A tyrosine, flanked by an asparagine and an aspartate, sits on a strand of ATG12 in the middle of a site ringed with lysines and arginines. The target is this ubiquitin-like autophagy protein from Caenorhabditis, and the binder is a 74-residue miniprotein. Every structure and binding effect described here is inferred by computation, not observed in an experiment.

Target sequence: MSEIQPQDAPKLKPPKIRVRIDKIDDESGEVKKKNYDIKLSDTVAHFTATMRKVLRIPASDSLFFYIHERFSPSLDTTFEILARHYAEKDEKGKEVLHLKFSTTPVYG

Starting binder: GYYDYKNPWAQYFKRYYTLLRAKEKDGYVIFLYRSNYAYYEDPYAIVVYDSNGEVEYAQYEDTFDEGLREYRRL

Backbone model:
């Protein structure tokens, strides 16, 4: 029986991007980074609504995502656009979009 | 079942992963999978399907204990 398959070449190629998320200003480093596959067609707005549930963010708290710890993309931006402009290759050549989240305003 | 073999993401997981756990919550279907290939860095996947059977997202973990913990959080 063949269980070996090409690591990066499945027959079906879902339109998605690997997103790696941690919390902004986690100086302790104890919060483990989390990995997700997110649809390229999703907007930042949709992603934020989804992640509020996944991260269990109370309705009273804000939720912001940042790229390069510098700017938060507009809510209408798609992950296709984000991946095209900001994804980086990891040590195995896989494209990864790095985001950080904050529940408080970080830059103003 | 809990996944639609016509759905590209479901076909991907059916082909390359083994289903370990399944549950329904708040109109979503949540599967915990393990990759069929030992060399994958994060071999455990928690895959969330919406009420139409479309994948909303997948989350990946490197150990069974982490995968099960995250599956149970949802």
């Amino acid at each position: 029986m063949s269980e070996i398959q090409p690591q990066d070449a499945p027959k079906l190629k879902p339109p998605k991007i690997r997103v790696r998320i941690d919390k902004i200003d986690d100086e302790s480093g104890e919060v483990k980074k989390k990995n997700y596959d997110i649809k390229l067609s999703d907007t930042v707005a949709h992603f934020t609504a989804t992640m509020r549930k996944v991260l269990r963010i109370p309705a009273s708290d804000s939720l912001f995502f940042y790229i390069h710890e510098r700017f938060s993309p507009s809510l209408d931006t798609t992950f296709e656009i984000l991946a095209r402009h900001y994804a980086e290759k990891d040590e195995k050549g896989k494209e990864v979009l790095h985001l950080k989240f904050s529940t408080t305003p970080v830059y103003g | 079942g809990y996944y639609d073999y016509k759905n590209p993401w479901a076909q991907y997981f059916k082909r390359y992963y083994t289903l370990l756990r399944a549950k329904e919550k708040d109109g979503y279907v949540i599967f915990l999978y393990r990759s069929n290939y030992a060399y994958y860095e994060d071999p455990y996947a928690i895959v969330v399907y919406d009420s139409n059977g479309e994948v909303e997202y997948a989350q990946y973990e490197d150990t069974f204990d982490e995968g099960l913990r995250e599956y149970r959080r949802l």

That tyrosine is Tyr36. In the starting model, the binder's fourth strand runs alongside it, with binder Ala58 and Tyr60 making backbone hydrogen bonds to target Asp37 and Asn35. From the binder's first helix, Trp9 rests against target Pro14, Lys16, Asp37 and Lys39, while the second helix reaches target Lys34 and Arg56. Mutations are always in the binder, and each mutant is built from, and compared with, the best design so far.

The first mutant, p.Lys25Asn, is predicted to be tolerated, with essentially no change. Lys25, on the binder's first strand, lies near the like charge of target Arg56, whereas asparagine makes no lasting contact. The binder shifts and its Glu66 pairs with target Lys32, but there is no net benefit, so lysine stays.

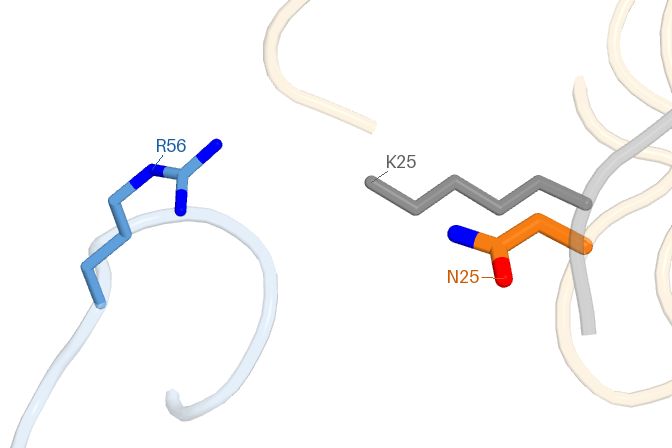
The site of p.Lys25Asn near target Arg56, with the old side chain in gray, the new one in orange and target residues in blue. Only one of the repeated predictions is pictured each time, with dashes for its possible hydrogen bonds; some don't hold up in repeat predictions, and the text doesn't count them.

With p.Tyr71Phe, predicted affinity rises. This second-helix position has no stable contact with the target, either with the hydroxyl or without it. The binder settles differently, which suggests an indirect effect, though the contacts do not explain the gain. Phe71 is carried forward.

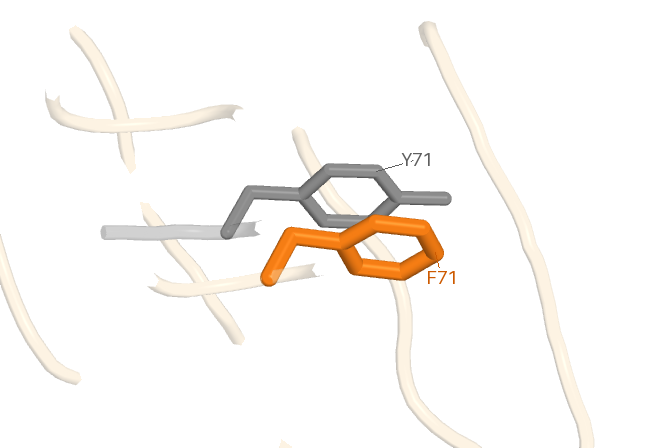
The site of p.Tyr71Phe, with no target residue near enough to draw.

The double mutant p.Ala58Leu + p.Gln59Leu underperforms in silico. On the binder's fourth strand, Leu58 keeps the backbone bond to target Asp37 and also presses against that residue, while Leu59 adds target Lys34 to glutamine's contact with Tyr36. Among other rearrangements, binder Glu56 loses its salt bridge to target Lys39. The extra bulk may disturb the fit, but neither leucine can be singled out.

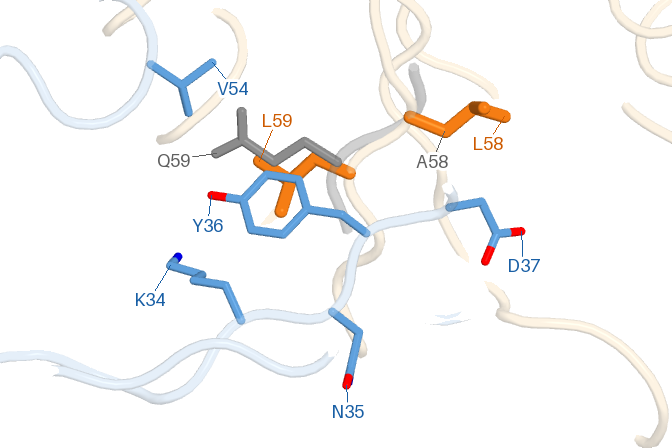
The pair p.Ala58Leu + p.Gln59Leu beside target Lys34, Asn35, Tyr36, Asp37 and Val54.

The mutation p.Glu56Phe is predicted to be severely damaging. Glu56, also on the fourth strand, forms a salt bridge with target Lys39 and a hydrogen bond with His46. Phenylalanine can make neither, and the model no longer places the binder reliably. This polar spot probably needs a polar partner.

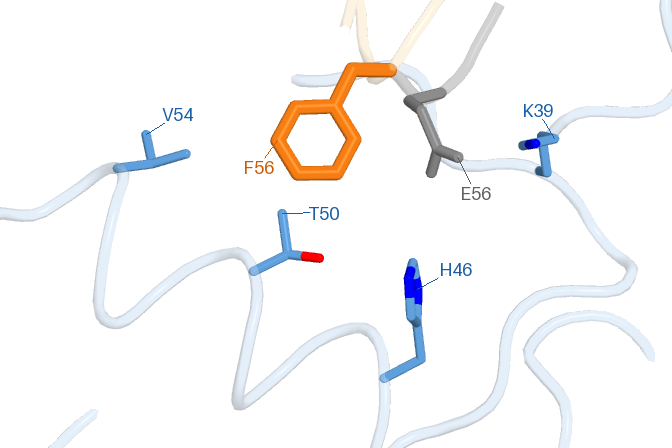
The site of p.Glu56Phe among target Lys39, His46, Thr50 and Val54.

Predicted affinity holds about level with p.Glu61His. Farther along the same strand, Glu61 makes a salt bridge to target Lys34, which histidine only grazes. Meanwhile, binder Pro8, Arg15 and Tyr16 pick up contacts with target Pro14, Leu12 and Ile4, perhaps offsetting the loss. Glutamate is retained.

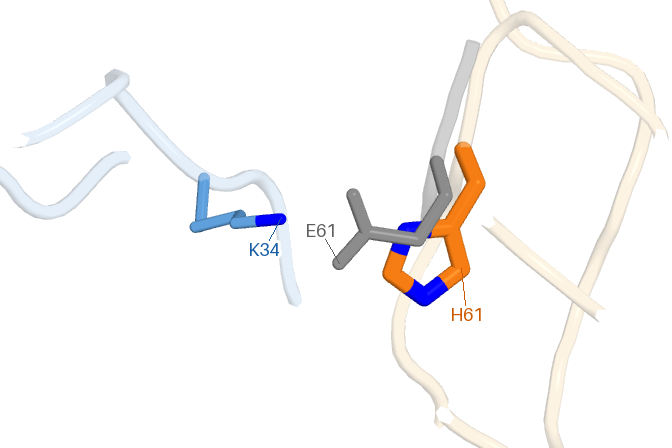
The site of p.Glu61His next to target Lys34.

The mutant p.Ala58Val + p.Tyr60Phe is expected to be a much weaker binder. Both positions keep their backbone bonds, but Phe60 loses tyrosine's hydrogen bond to target Asp37 and its packing against Asn35 and Tyr36. The binder moves, and its Trp9 and Glu56 both let go of target Lys39. Branched valine may crowd the paired strands, although its effect cannot be separated from that of the missing hydroxyl.

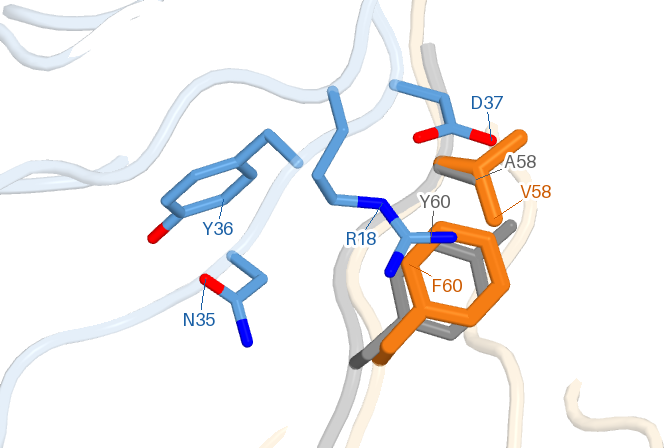
The pair p.Ala58Val + p.Tyr60Phe with target Arg18, Asn35, Tyr36 and Asp37.

By the score, p.Glu61Arg is inferior. A positive side chain replaces the partner of target Lys34 and finds no stable contact of its own. As the binder shifts, its Tyr60 loses the backbone bond to target Asn35 and its Glu56 parts from Lys39. Charge repulsion could explain why arginine does harm where histidine does not.

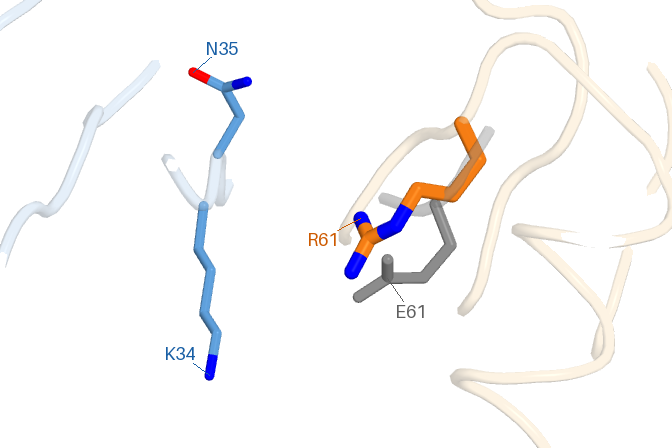
The site of p.Glu61Arg near target Lys34 and Asn35.

The mutation p.Arg73Leu is predicted to be advantageous. Near the end of the binder's second helix, Arg73 hydrogen-bonds to the backbone of target Val54 but lies against the like charge of Arg56. Leucine gives up the bond and keeps the packing on Arg56, which now forms a salt bridge with binder Glu70. Relief from repulsion is a likely reason, and Leu73 joins the best design so far.

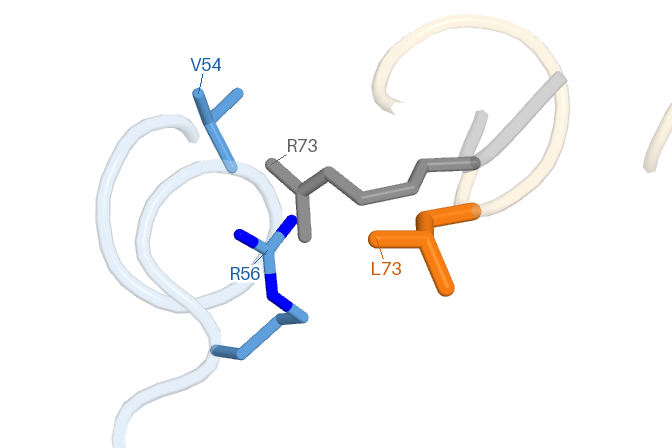
The site of p.Arg73Leu beside target Val54 and Arg56.

In silico, p.Tyr60Met performs about as well as the best design so far, and is not adopted. Methionine preserves the backbone bond to target Asn35 and the packing on Arg18 and Asp37. It loses the hydrogen bond to Asp37 and the packing on Asn35 and Tyr36, while binder Asp42 gains a salt bridge to target Arg18 in the shifted complex. Tyrosine's hydroxyl therefore seems dispensable, at least here.

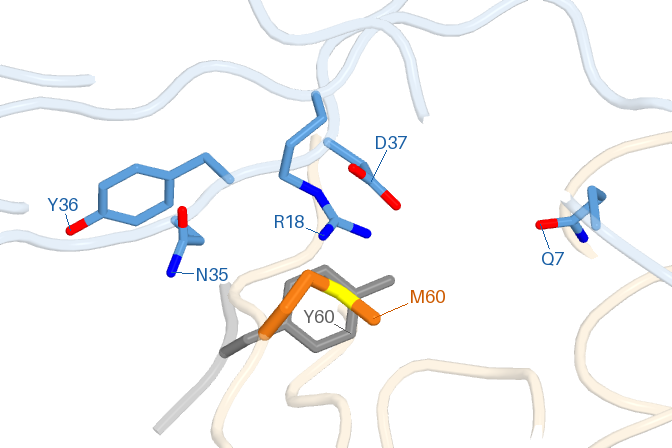
The site of p.Tyr60Met with target Arg18, Asn35, Tyr36 and Asp37.

Predicted affinity is also largely unchanged by p.Tyr57Leu. On the fourth strand, Tyr57 leans on Thr50 and Val54 of the target's helix. Leucine keeps Val54 and trades Thr50 for Tyr36 and Ile38 as the binder adjusts. This mostly nonpolar patch appears to accept either an aromatic or an aliphatic side chain, and tyrosine remains.

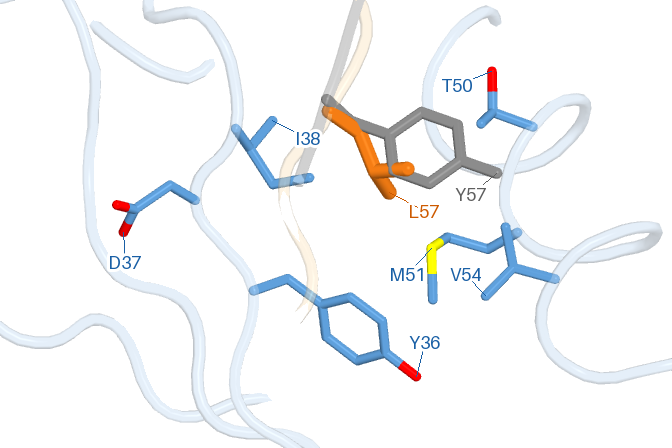
The site of p.Tyr57Leu among target Tyr36, Ile38, Thr50 and Val54.

With p.Ala58Glu, predicted affinity falls sharply. Binder Ala58 is bonded to target Asp37 through the backbone, and with glutamate there, no dependable model of the complex emerges. A longer, negative side chain beside an aspartate plausibly brings both crowding and repulsion. The crowding would fit the leucine and valine mutants too, though each carries a second mutation.

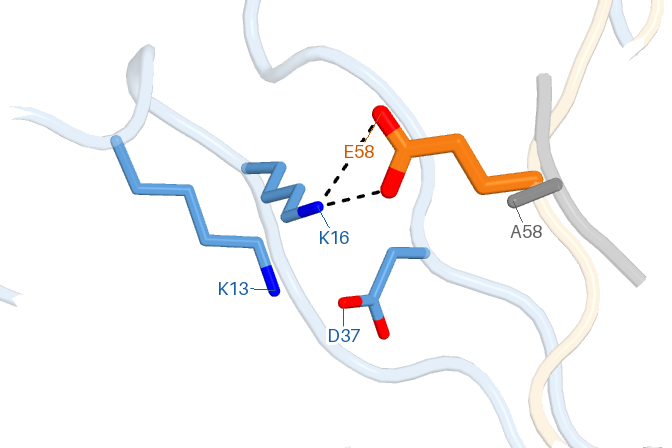
The site of p.Ala58Glu near target Lys13, Lys16 and Asp37.

The combination p.Glu61Met + p.Glu70Ile underperforms badly in silico. Binder Glu61 pairs with target Lys34, and Glu70, on the second helix, with Arg56. Neither nonpolar replacement holds on to the target, and the binder changes position. Removing both acids from so basic a surface is a likely cause, but their shares are unknown.

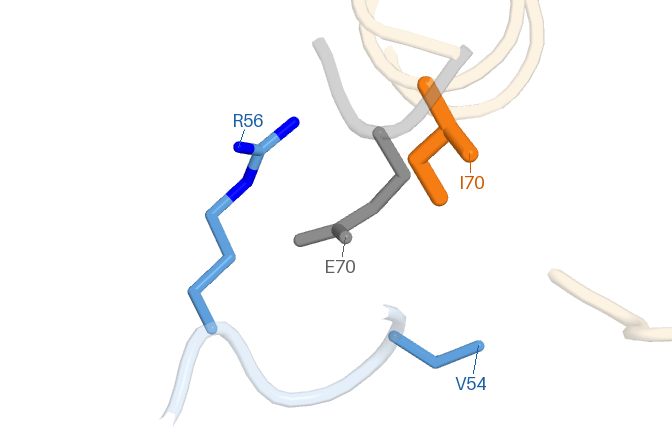
The site of p.Glu70Ile near target Val54 and Arg56.

The mutant p.Gln59Thr + p.Glu61Trp is far inferior by the score. Before the mutations, these fourth-strand residues rest on target Tyr36 and Lys34, the latter with a salt bridge. Afterward, the binder's placement is too uncertain for new contacts to be read. Either the shorter threonine or the bulky tryptophan could be responsible.

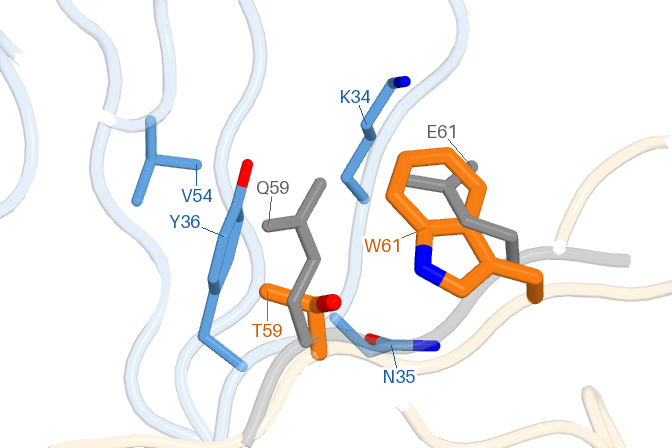
The pair p.Gln59Thr + p.Glu61Trp with target Lys34, Asn35, Tyr36 and Val54.

The mutant p.Tyr12Phe + p.Leu73Trp is expected to be a much stronger binder. In the first helix, Phe12 gives up tyrosine's packing and hydrogen bond with target Pro6. In the second, Trp73 keeps leucine's contact with target Arg56, adds packing on Lys53 and hydrogen-bonds to the Lys53 backbone. An indole suits such a spot, offering a broad face to long basic side chains and an NH to a carbonyl. Binder Tyr5 also meets target Leu12. This comparison cannot divide the credit, and both mutations are carried forward.

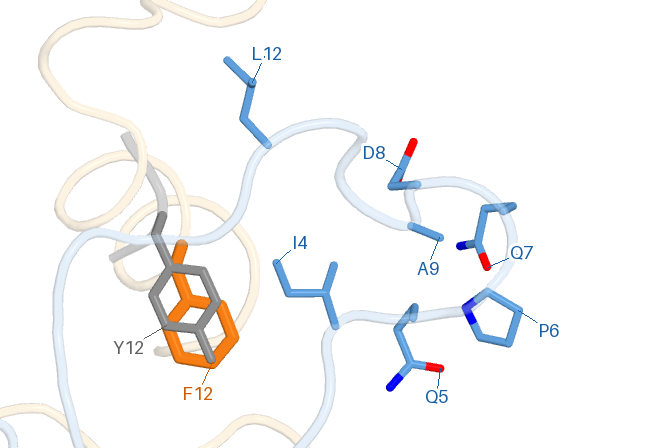
The site of p.Tyr12Phe beside target residues Ile4 through Ala9 and Leu12.

On its own, p.Glu61Trp is predicted to be highly damaging. Glutamate's salt bridge and packing with target Lys34 dwindle to a glancing contact, and binder Tyr60 stops packing on target Asn35. Since histidine loses the same salt bridge without apparent cost, tryptophan's bulk is probably part of the problem.

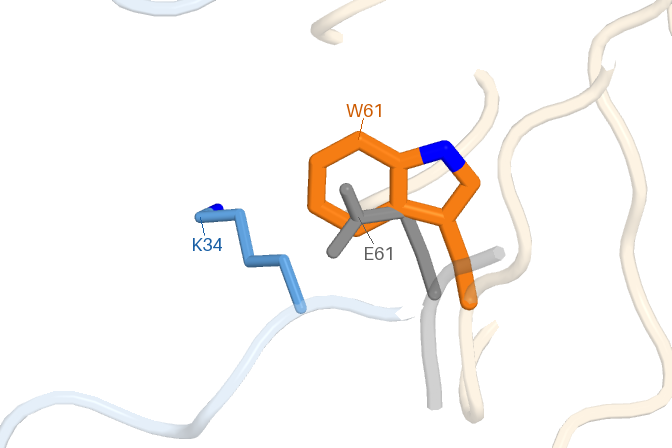
The site of p.Glu61Trp next to target Lys34.

The mutation p.Glu66Ala leaves predicted affinity about where it is. This second-helix glutamate only brushes target Lys34, and alanine has no lasting contact. An acid at the fringe of the interface seems to contribute little, and the mutant is set aside.

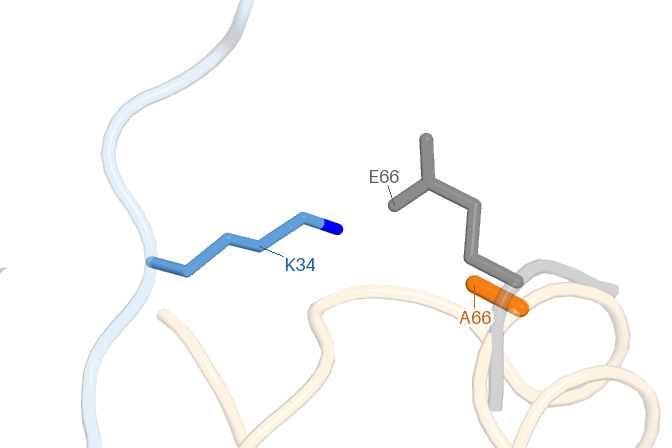
The site of p.Glu66Ala near target Lys34.

Predicted affinity falls with p.Tyr16Asn + p.Trp73Gly. In the binder's first helix, Asn16 loses tyrosine's contact with target Ile4. Gly73 loses the packing and hydrogen bond at target Lys53 and scarcely reaches Arg56. Glycine also tends to weaken helices, so position 73 is a reasonable suspect, though the two mutations are not separated here.

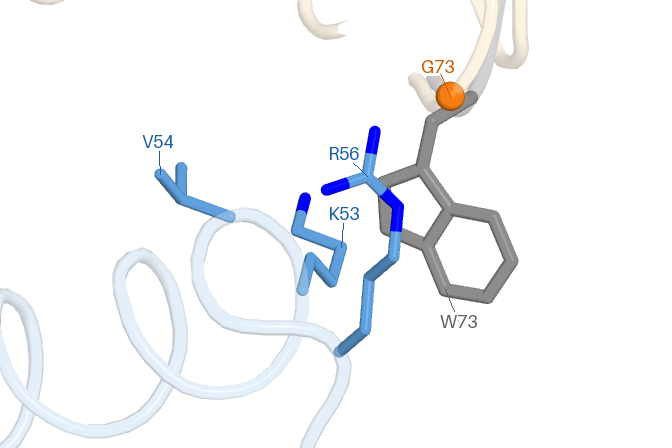
The site of p.Trp73Gly with target Lys53, Val54 and Arg56.

The mutation p.Tyr16Trp is predicted to be tolerated, without a gain, so tyrosine stays. The larger ring fails to keep the contact with Ile4, near the target's N-terminus. That contact appears to matter little, which points further toward glycine as the trouble in the previous mutant.

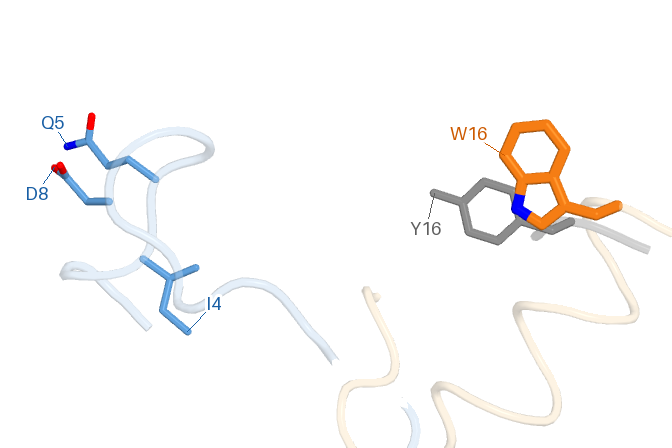
The site of p.Tyr16Trp near target Ile4, Gln5 and Asp8.

Restoring the starting residue with p.Trp73Arg gives a mutant expected to be a far weaker binder. Arginine loses tryptophan's packing and hydrogen bond at target Lys53. It makes a backbone hydrogen bond with Arg56, but again sets positive charge against positive charge, and new salt bridges from binder Glu66 and Glu70 do not compensate. With Phe12 still present, this isolates a large preference for tryptophan over arginine.

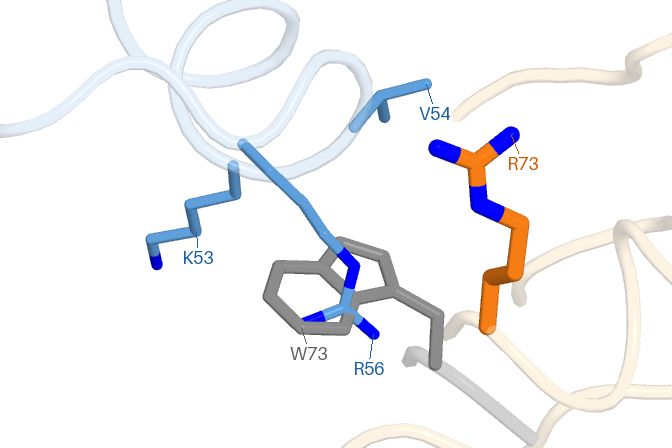
The site of p.Trp73Arg with target Lys53, Val54 and Arg56.

The best design overall is p.Tyr12Phe + p.Tyr71Phe + p.Arg73Trp relative to the start. It is far superior to the starting binder by the score, and its interface is modelled with confidence.

Final binder: GYYDYKNPWAQFFKRYYTLLRAKEKDGYVIFLYRSNYAYYEDPYAIVVYDSNGEVEYAQYEDTFDEGLREFRWL

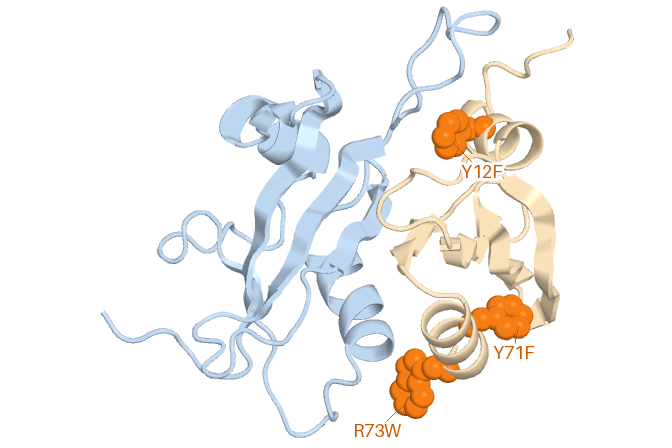
The whole final complex, with the target in pale blue, the binder in pale orange and the side chains that differ from the start as orange spheres.

Against ATG12, the predictions favor a binder strand that pairs with target Asn35 and Asp37 through the backbone of positions 60 and 58. Alanine is the safest choice at 58, where every larger residue tried belongs to a poorer mutant. Position 57 accepts tyrosine or leucine against target Val54, and position 60 accepts tyrosine or methionine against Arg18 and Asp37. Binder Gln59 covers target Tyr36 and Trp9 packs around Lys16 and Lys39, though neither is tested alone.

Around that strand, the models favor acids facing the target's basic residues: Glu56 at Lys39 and His46, Glu61 at Lys34 (where histidine is also tolerated) and, less certainly, Glu70 at Arg56. At binder position 73 they favor an uncharged side chain that can lie against target Lys53 and Arg56, with tryptophan the best supported. Phe71 helps for reasons the contacts leave open, and the value of Phe12 alone is unknown. The choices predicted to weaken binding are arginine at 61 or 73, an acid at 58, phenylalanine at 56 and tryptophan at 61.